Design review of an antibody Fv against holo-ACP synthase

The target is holo-ACP synthase from Elusimicrobia bacterium UBA7019: MNIGIDIEEIKRFQKLLKDKNFIELVFSRDEIEYCSSKKKNAVQHFAVRFAGKEAVWKAINKSKKLVITDISFKNSVLGKPEVYIKGKKASYIDISFSHNKTTVVAVAVSSK

The starting Fv is: VH: EVQLQQSGTVLARPGTSVKMSCKASGYDFEDKFMHWVKQRPGQGLEWIGSIIPLVDITNYKQKFKGKAKLTAVTSASTAYMEVNSLTNEDSAVYYCTRLDSDIGFDYWGQGTLVTVSA VL: DIQMTQTTSSLSASLGDRVTIGCRASQDINNRLNWYQQKPDGAVRLLIYYVDKLQSGVPSRFSGSGSGTHFSLTISNLEQEDIGTYFCHQESPRHSTFGSGTKLEIK

Co-folded model of the target and the binder:
């Protein structure tokens, strides 16, 4: 069992999220649609998914062949975030997101 | 005004590595992508990759993965590129250029000439 | 990867001429198409971005057009300082690609 954790300041992402190239490089189409739908809360939702990518990378990147831009999240029909690696669902990884007014945190646990 | 100042000419032997620099001024260095571009003698421009210093994310053209390494030191407003395992095919001028995502590569360094010879 | 094709590798024209340089993308690039000039000394500058937008400080005799996969750079009233090589460029976070370039000489 492997664990990764990452923490990010929401404020630092406000500038980056104005950069279309950053958004398109780091986030999947599904993530962009989901996070953008949150309107004024979009920055928080993008930030926590970035932290999630880092957490997953820390948990599973044993050979250094994976990059954080290979990692994405999509909510199930019940609203649970699910992890995707290079577009394929990774059911062996669980992810949890949390935040306060200034900070986001993500924890990833891998059974492999 | 935005300026990108690159390090000087390098003469290198095959099998070694070279690390070149691109010092930025006139803007918030960490917030914008820095890109690197290769040009062999008499050839066109070839994109190598990019880095965004604020979050230390890099992206490379496939042929340069493992060949080039992009880094940045935010406190010095300087981006670096290291090219390893040098061969004659690595003899080129290397440019750094800033990306403004609403515009394009709007500022370019003067280029660093690397010559690899036995 | 997206390929950018400039079929004309070199052009020779007279002062005052109007020249057009073409560029073709292997797929639709959402008009993320820029044009760069490289002077004989190696200096590179942006001329046109997003197909047809003129960069600050670039003379209005430069213009761009096209859409989808076919794009053009036009230089009207050619001047001596326009000597150089012109590159089209598809810009995206994952697929940045330059055309092979078109060298322009003044006869």
């Amino acid at each position: 069992m492997n664990i990764g954790i990452d923490i990010e300041e929401i404020k630092r992402f406000q500038k980056l999220l104005k950069d279309k190239n950053f958004i398109e490089l780091v986030f999947s189409r599904d993530e962009i649609e989901y996070c953008s739908s949150k309107k004024k809360n979009a920055v928080q939702h993008f930030a926590v998914r970035f932290a999630g990518k880092e957490a997953v990378w820390k948990a599973i990147n044993k050979s250094k062949k994976l990059v954080i831009t290979d990692i994405s999240f999509k909510n199930s029909v019940l609203g649970k975030p699910e992890v995707y690696i290079k577009g394929k669902k990774a059911s062996y990884i669980d992810i949890s997101f949390s935040h306060n007014k200034t900070t986001v945190v993500a924890v990833a646990v891998s059974s492999k | 005004e935005v300026q990108l100042q690159q390090s000087g000419t390098v003469l290198a032997r095959p099998g070694t590595s070279v690390k070149m620099s691109c010092k930025a001024s006139g803007y918030d260095f960490e917030d914008k992508f820095m890109h690197w571009v290769k040009q062999r003698p008499g050839q066109g421009l070839e994109w190598i990759g990019s880095i965004i210093p604020l979050v230390d994310i890099t992206n490379y053209k496939q042929k340069f993965k493992g060949k080039a390494k992009l880094t940045a030191v935010t406190s010095a407003s300087t981006a670096y590129m290291e090219v390893n395992s040098l061969t004659n095919e690595d003899s080129a001028v290397y440019y750094c250029t800033r990306l403004d995502s609403d515009i394009g590569f709007d500022y370019w360094g003067q280029g660093t000439l690397v010559t690899v010879s036995a | 990867d997206i390929q950018m094709t400039q079929t004309t590798s070199s052009l020779s024209a007279s002062l005052g001429d109007r020249v057009t340089i073409g560029c073709r993308a292997s797929q639709d690039i959402n008009n993320r198409l820029n044009w760069y000039q490289q002077k004989p000394d190696g200096a590179v500058r942006l001329l046109i971005y997003y197909v047809d937008k003129l960069q600050s400080g670039v003379p209005s005799r430069f213009s761009g057009s096209g859409s989808g996969t076919h794009f053009s750079l036009t230089i009207s009233n050619l001047e001596q300082e326009d000597i150089g090589t012109y590159f089209c460029h598809q810009e995206s976070p994952r697929h940045s690609t330059f055309g092979s370039g078109t060298k322009l000489e003044i006869k």

The site is mostly helical. Target residues F13, L16, F22, L25, V26, F50 and I68 form a hydrophobic surface, accompanied by the polar R12, K15, D19, K20, N21 and E24. Binder residues always carry VH or VL, and all others belong to the target. Numbering runs sequentially along each chain. All structures and binding effects are predictions from modelled interfaces, not measurements.

1. The first replacement is VH D31N, in CDR-H1, where the aspartate lies against K15 and forms a salt bridge with it. The variant's predicted affinity rises above that of the starting design. The asparagine only grazes R12, K15, L16 and D19, while VH V55 gains contact with F13. Giving up the salt bridge may let the neighbouring loop settle better on the hydrophobic surface. VH N31 is carried forward.

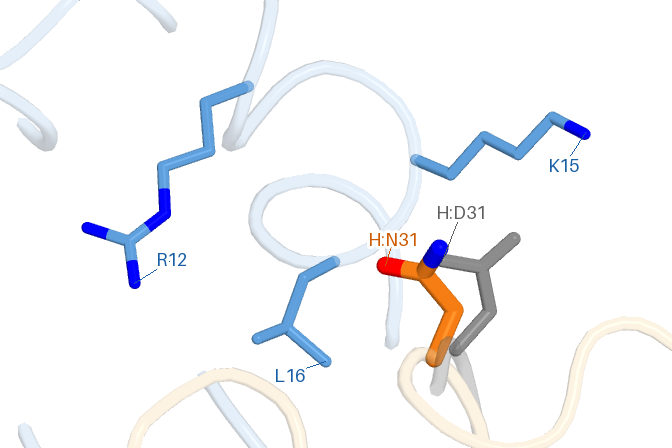
VH D31N beside target R12, K15 and L16, with the old side chain gray, the new one orange and target residues blue. Each close-up shows one of several predicted models, with close polar atoms joined by dashes; the description keeps to bonds found in a majority of the models.

2. Consider VH I57L, in CDR-H2, where isoleucine lightly brushes F22, L25, V26 and F50. The replacement tends to leave predicted binding alone. Leucine rests on L25 and I68, and VH N31 meets K15, but VH V55 loses F13 and F22, and VL R32 loses its hydrogen bond to N21. Gains and losses seem to cancel, and the replacement is not kept.

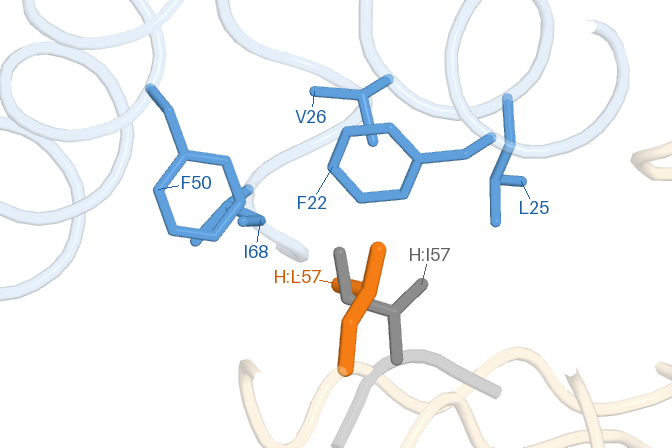
VH I57L among target F22, L25, V26, F50 and I68.

3. This trial pairs VH N31Y, at a lightly engaged position, with VH V55F, whose valine sits among F13, L16, F22 and F50. With both in place, the target is predicted to be engaged about as well as by the best design so far. Tyrosine lies against K15 and L16, and phenylalanine adds R12 to the valine's partners, while VH I52 loses F22. There appears to be room for both rings, but no net benefit. Neither is kept.

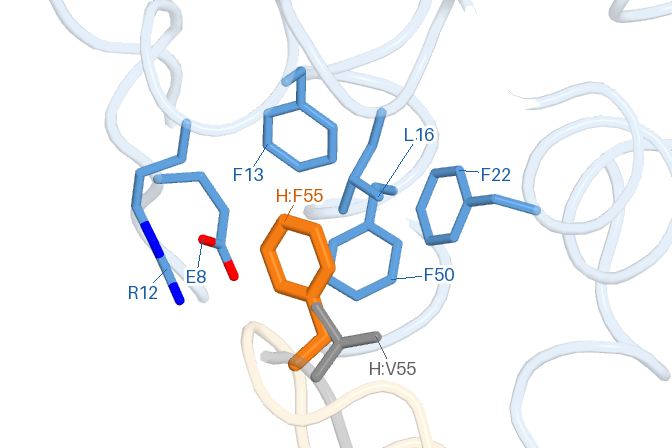
VH V55F with target R12, F13, L16, F22 and F50.

4. VH N31R, VH L54M, VH L99Y and VL R32Q come together. VH N31 grazes the K15 region, VH L54 touches R12 and L16 with a backbone hydrogen bond to R12, and VH L99 touches N21. VL R32, close to K20, bonds to N21 and E24. Given these replacements, the model would expect greatly diminished binding. No reliable pose emerges. Placing arginine near R12 and K15 and removing the E24 salt bridge are both plausible causes.

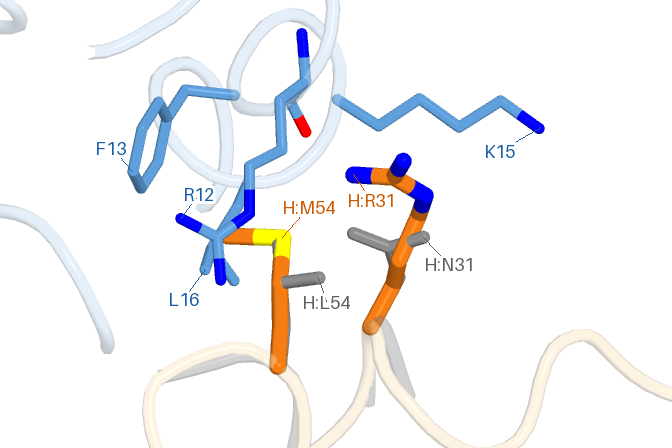
VH L54M and VH N31R laid onto the earlier design's pose, near target R12, F13, K15 and L16.

5. Next are VH L54I and VH V55P, over the hydrophobic surface, with VH S101D and VL P93G. The serine hydrogen-bonds to D19 and N21, and the proline lies against N21, E24 and L25. When these go into the binder, predicted affinity falls sharply. The model cannot place the Fv with confidence. Aspartate could repel D19, and adding or removing proline could reshape either loop.

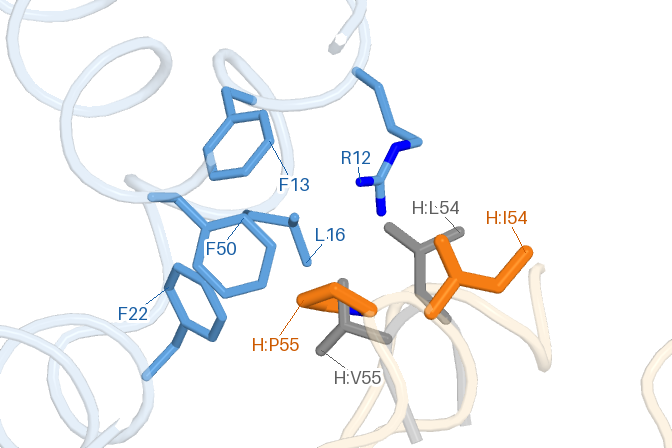
VH V55P and VH L54I with target R12, F13, L16, F22 and F50.

6. VH D28F, VH I52D, VH S101A and VL R32Y replace, respectively, a salt bridge partner of K15, a hydrophobic contact with L16 and F22, a hydrogen-bond partner of D19 and N21, and a partner of N21 and E24. Predicted binding worsens greatly, and the pose is uncertain. The set removes polar pairings while putting a charge against nonpolar residues, and either could be responsible.

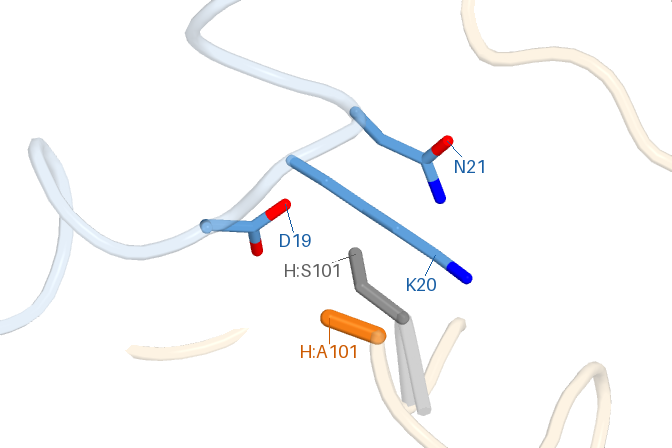
VH S101A laid onto the earlier design's pose, beside target D19, K20 and N21.

7. VH V55G and VH N59L, where the old residues touch the F22 cluster and L25 respectively, join VH S101D and VL R32M, at positions bonded to D19, N21 and E24. The variant's predicted affinity sinks far below that of the best design so far. There is no dependable pose to inspect. Glycine probably leaves the hydrophobic cluster uncovered, and methionine cannot form the E24 salt bridge.

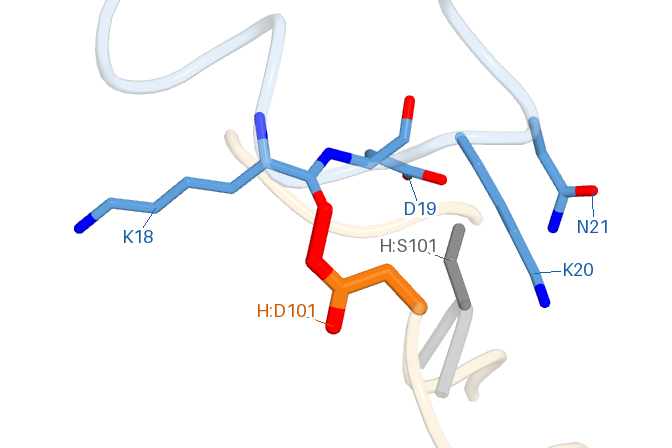
VH S101D near target K18, D19, K20 and N21.

8. Consider VH V55T with VL R94N. The valine contacts F13, L16, F22 and F50, and the CDR-L3 arginine lies along L25 and hydrogen-bonds to its backbone. The pair tends to worsen predicted binding. Threonine loses L16, and asparagine only skims E24 and L25. A hydroxyl may suit the nonpolar cluster poorly, and asparagine may be too short to cover L25, but the effects are not separated.

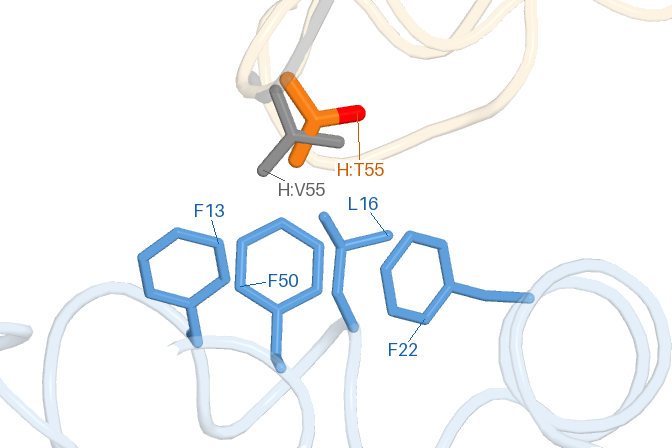
VH V55T among target F13, L16, F22 and F50.

9. VH I52F enlarges a residue touching L16 and F22, and VL R32G removes the side chain bonded to N21 and E24. With these in place, modelled engagement is far worse than for the best design so far. Phenylalanine adds D19 to its contacts, but glycine holds nothing steadily. The hydrogen bonds from VH S101 to D19 and VL E91 to N21 vanish, as does the contact of VH V55 with F13. Either replacement may have unsettled the polar network.

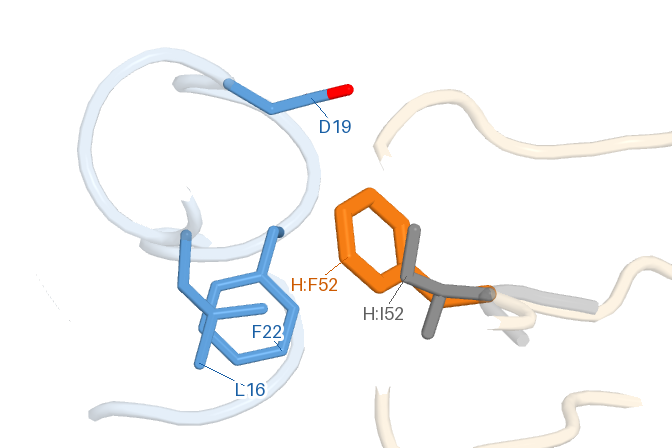
VH I52F with target L16, D19 and F22.

10. This trial combines VH N31F near K15, VH V55L in the hydrophobic cluster, VH L99S against N21, and VL S92D, whose serine has no steady contact. Given these, the model would expect diminished binding. Phenylalanine meets R12, K15 and L16, leucine keeps the valine's partners, and VL R94 gains a hydrogen bond to the E24 backbone. However, VH S99 and VL D92 make no lasting contact, and VH S101 loses its D19 bond and its close fit against N21. Loosening of CDR-H3 may outweigh the gains.

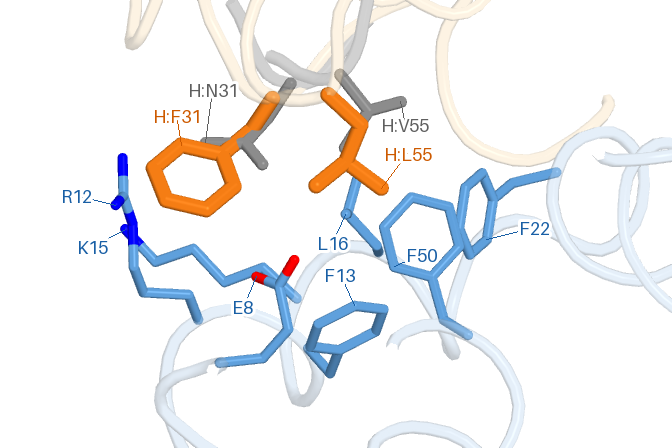
VH V55L and VH N31F with target R12, F13, K15, L16, F22 and F50.

11. VH L99I alters the leucine against N21, and VL R94G removes the arginine along L25. When both go in, predicted affinity falls steeply. Isoleucine hardly reaches N21, and glycine has no stable contact. As in trial 8, shortening VL position 94 accompanies a loss, which suggests that covering L25 matters, though VH L99I may contribute.

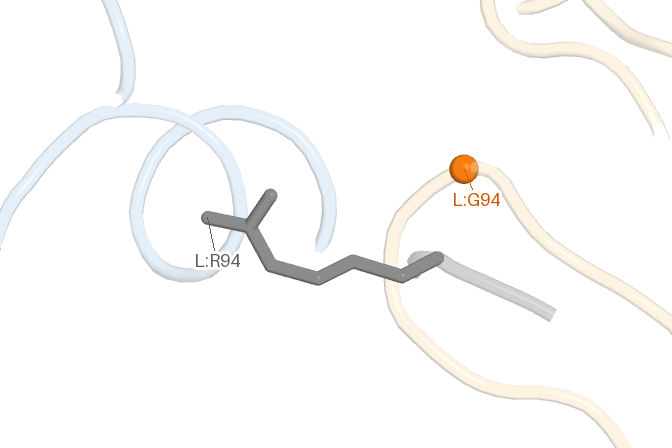
VL R94G, with the old binder laid onto the new pose and no target residue close enough to draw.

12. VH F33T replaces a CDR-H1 ring that rests on N21, F22 and L25. Predicted binding worsens greatly, and the model finds no convincing pose. As the only replacement, it accounts for the loss. Threonine is probably too small and polar to span these residues.

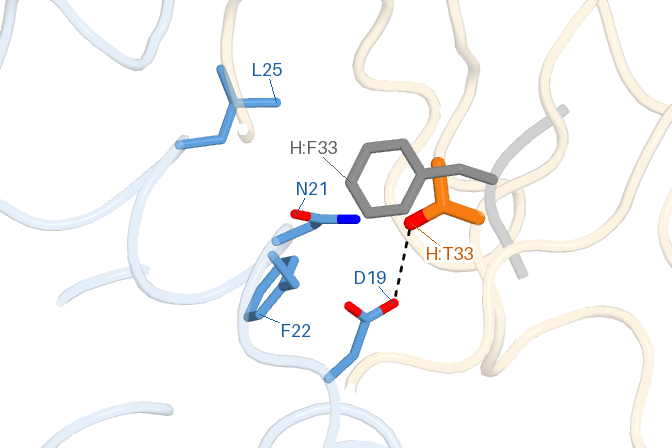
VH F33T with target D19, N21, F22 and L25.

13. VH V55F, in the hydrophobic cluster, is now paired with VL R94K, where arginine contacts L25 and its backbone. The variant's predicted affinity rises above that of the best design so far. Phenylalanine keeps F13, L16, F22 and F50 and reaches R12, while VH N31 settles against K15. Lysine still covers L25 without the hydrogen bond. The ring may fill the cluster better, but trial 3 shows no gain from it with a different partner, so credit belongs to the pair. Both are carried forward.

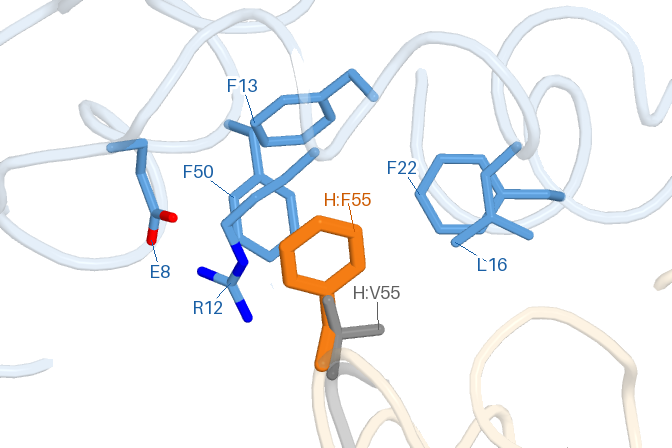
VH V55F with target R12, F13, L16, F22 and F50.

14. Consider VH I57L with VL S92D, VL K94R and VL H95T. Here the isoleucine touches F50 and I68, the serine grazes N21, the lysine covers L25, and the histidine has no steady contact. The set tends to improve predicted binding. Leucine keeps only I68, arginine covers L25, and neither VL D92 nor VL T95 engages the target steadily. The contacts do not explain the gain. All four are carried forward.

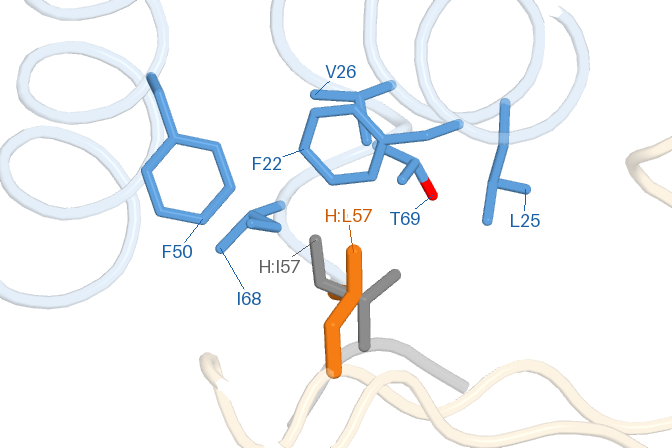
VH I57L with target F22, L25, V26, F50, I68 and T69.

15. VH D28S and VH N31R alter residues touching K15, the first through a salt bridge. They come with VH F33L, over N21, F22 and L25, and VH L57I, against I68. With these in place, the target is predicted to be engaged far worse than by the best design so far. The pose is unresolved. Losing the ring recalls trial 12, and the more positive loop may also repel K15.

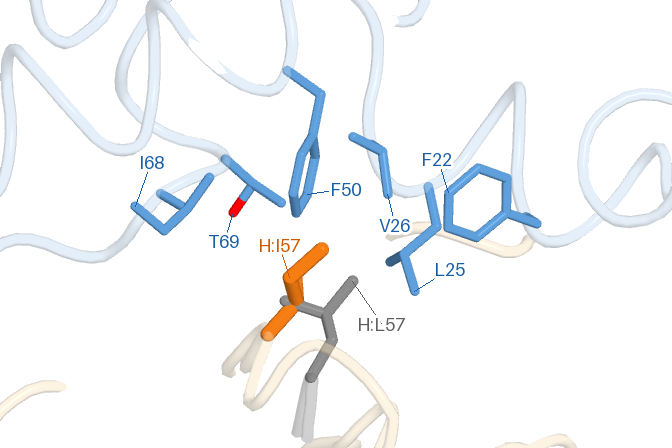
VH L57I with target F22, L25, V26, F50, I68 and T69.

16. VH N31Y at K15 and VH F55L in the cluster are combined with VH L57I at I68 and VL D92S, whose aspartate has no steady partner. Given these, the model would expect much diminished binding. Tyrosine touches K15 and L16, leucine keeps the ring's partners, isoleucine trades I68 for F50, and serine grazes N21. Such modest contact changes do not explain so large a drop.

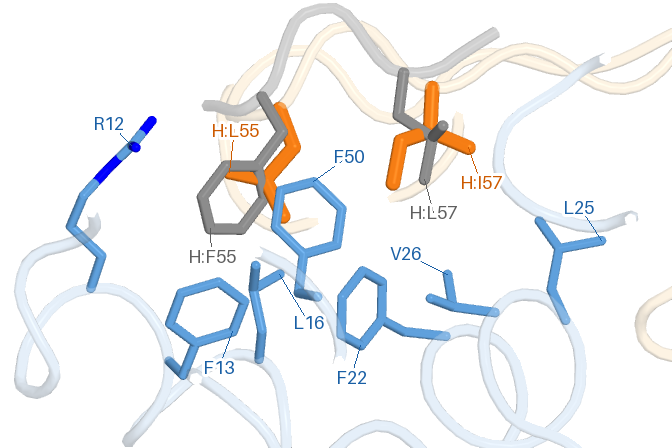
VH F55L and VH L57I with target R12, F13, L16, F22, L25, V26 and F50.

17. This trial makes VH N31D at K15, VH L54E at R12 and L16, VH F55L in the cluster, and VH L99M at N21. When these go in, predicted affinity falls sharply. Aspartate and glutamate form salt bridges with K15 and R12, but leucine keeps only F22 and F50, and methionine scarcely meets N21. VH D28 loses its K15 salt bridge, VH I52 loses L16, and VH S101 loses its D19 bond. The new charge pairs seem a poor exchange for hydrophobic coverage.

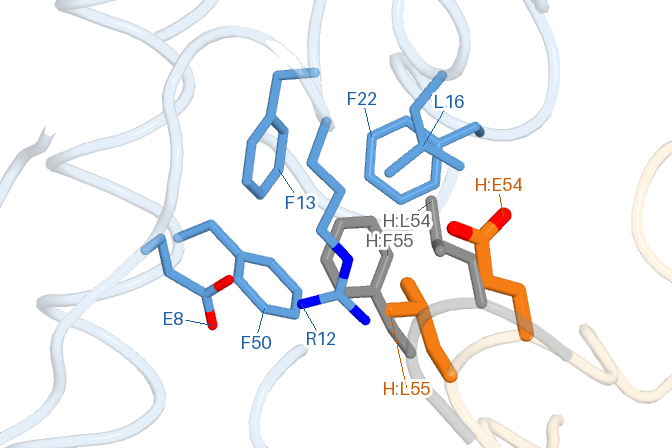
VH F55L and VH L54E with target R12, F13, L16, F22 and F50.

The best design overall comes from trial 14. It carries VH D31N, VH V55F, VH I57L, VL S92D and VL H95T, with VL R94 restored. Its modelled interface is confident, and its predicted binding is far better than at the start.

The final sequence is: VH: EVQLQQSGTVLARPGTSVKMSCKASGYDFENKFMHWVKQRPGQGLEWIGSIIPLFDLTNYKQKFKGKAKLTAVTSASTAYMEVNSLTNEDSAVYYCTRLDSDIGFDYWGQGTLVTVSA VL: DIQMTQTTSSLSASLGDRVTIGCRASQDINNRLNWYQQKPDGAVRLLIYYVDKLQSGVPSRFSGSGSGTHFSLTISNLEQEDIGTYFCHQEDPRTSTFGSGTKLEIK

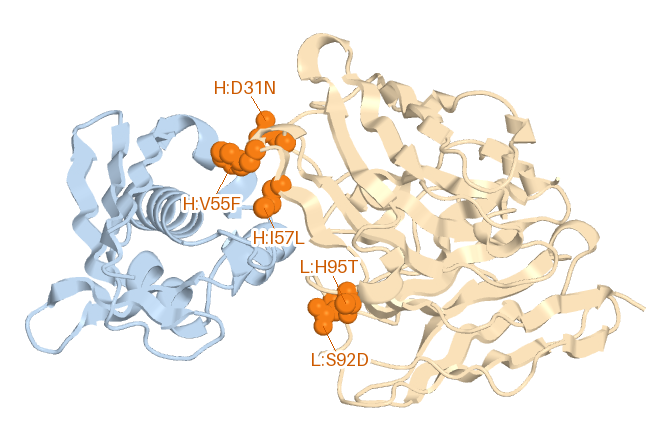
The final complex, with the target pale blue, the binder pale orange and side chains that differ from the start as orange spheres.

The predictions favor broad nonpolar coverage of this site. The clearest requirement is VH F33, whose ring spans N21, F22 and L25. The best design also places VH F55 among F13, L16, F22 and F50, supported by aliphatic side chains at VH positions 52, 54 and 57. On the light chain, the predictions favor a long side chain, arginine or lysine, at VL position 94, which covers L25 alongside VL P93.

Around this core, they favor keeping VH S101 bonded to D19 and N21, VL R32 paired with E24, and VH L99 and VL E91 at N21. Near K15, they favor VH D28 as the charged partner and neutral asparagine over aspartate at VH position 31.

They argue against shrinking VH F33, putting polar or very small residues on the hydrophobic surface, shortening VL position 94, and adding salt bridges at the expense of packing. Apart from VH F33 and VH N31, these preferences rest on combined replacements or modelled contacts and are less certain.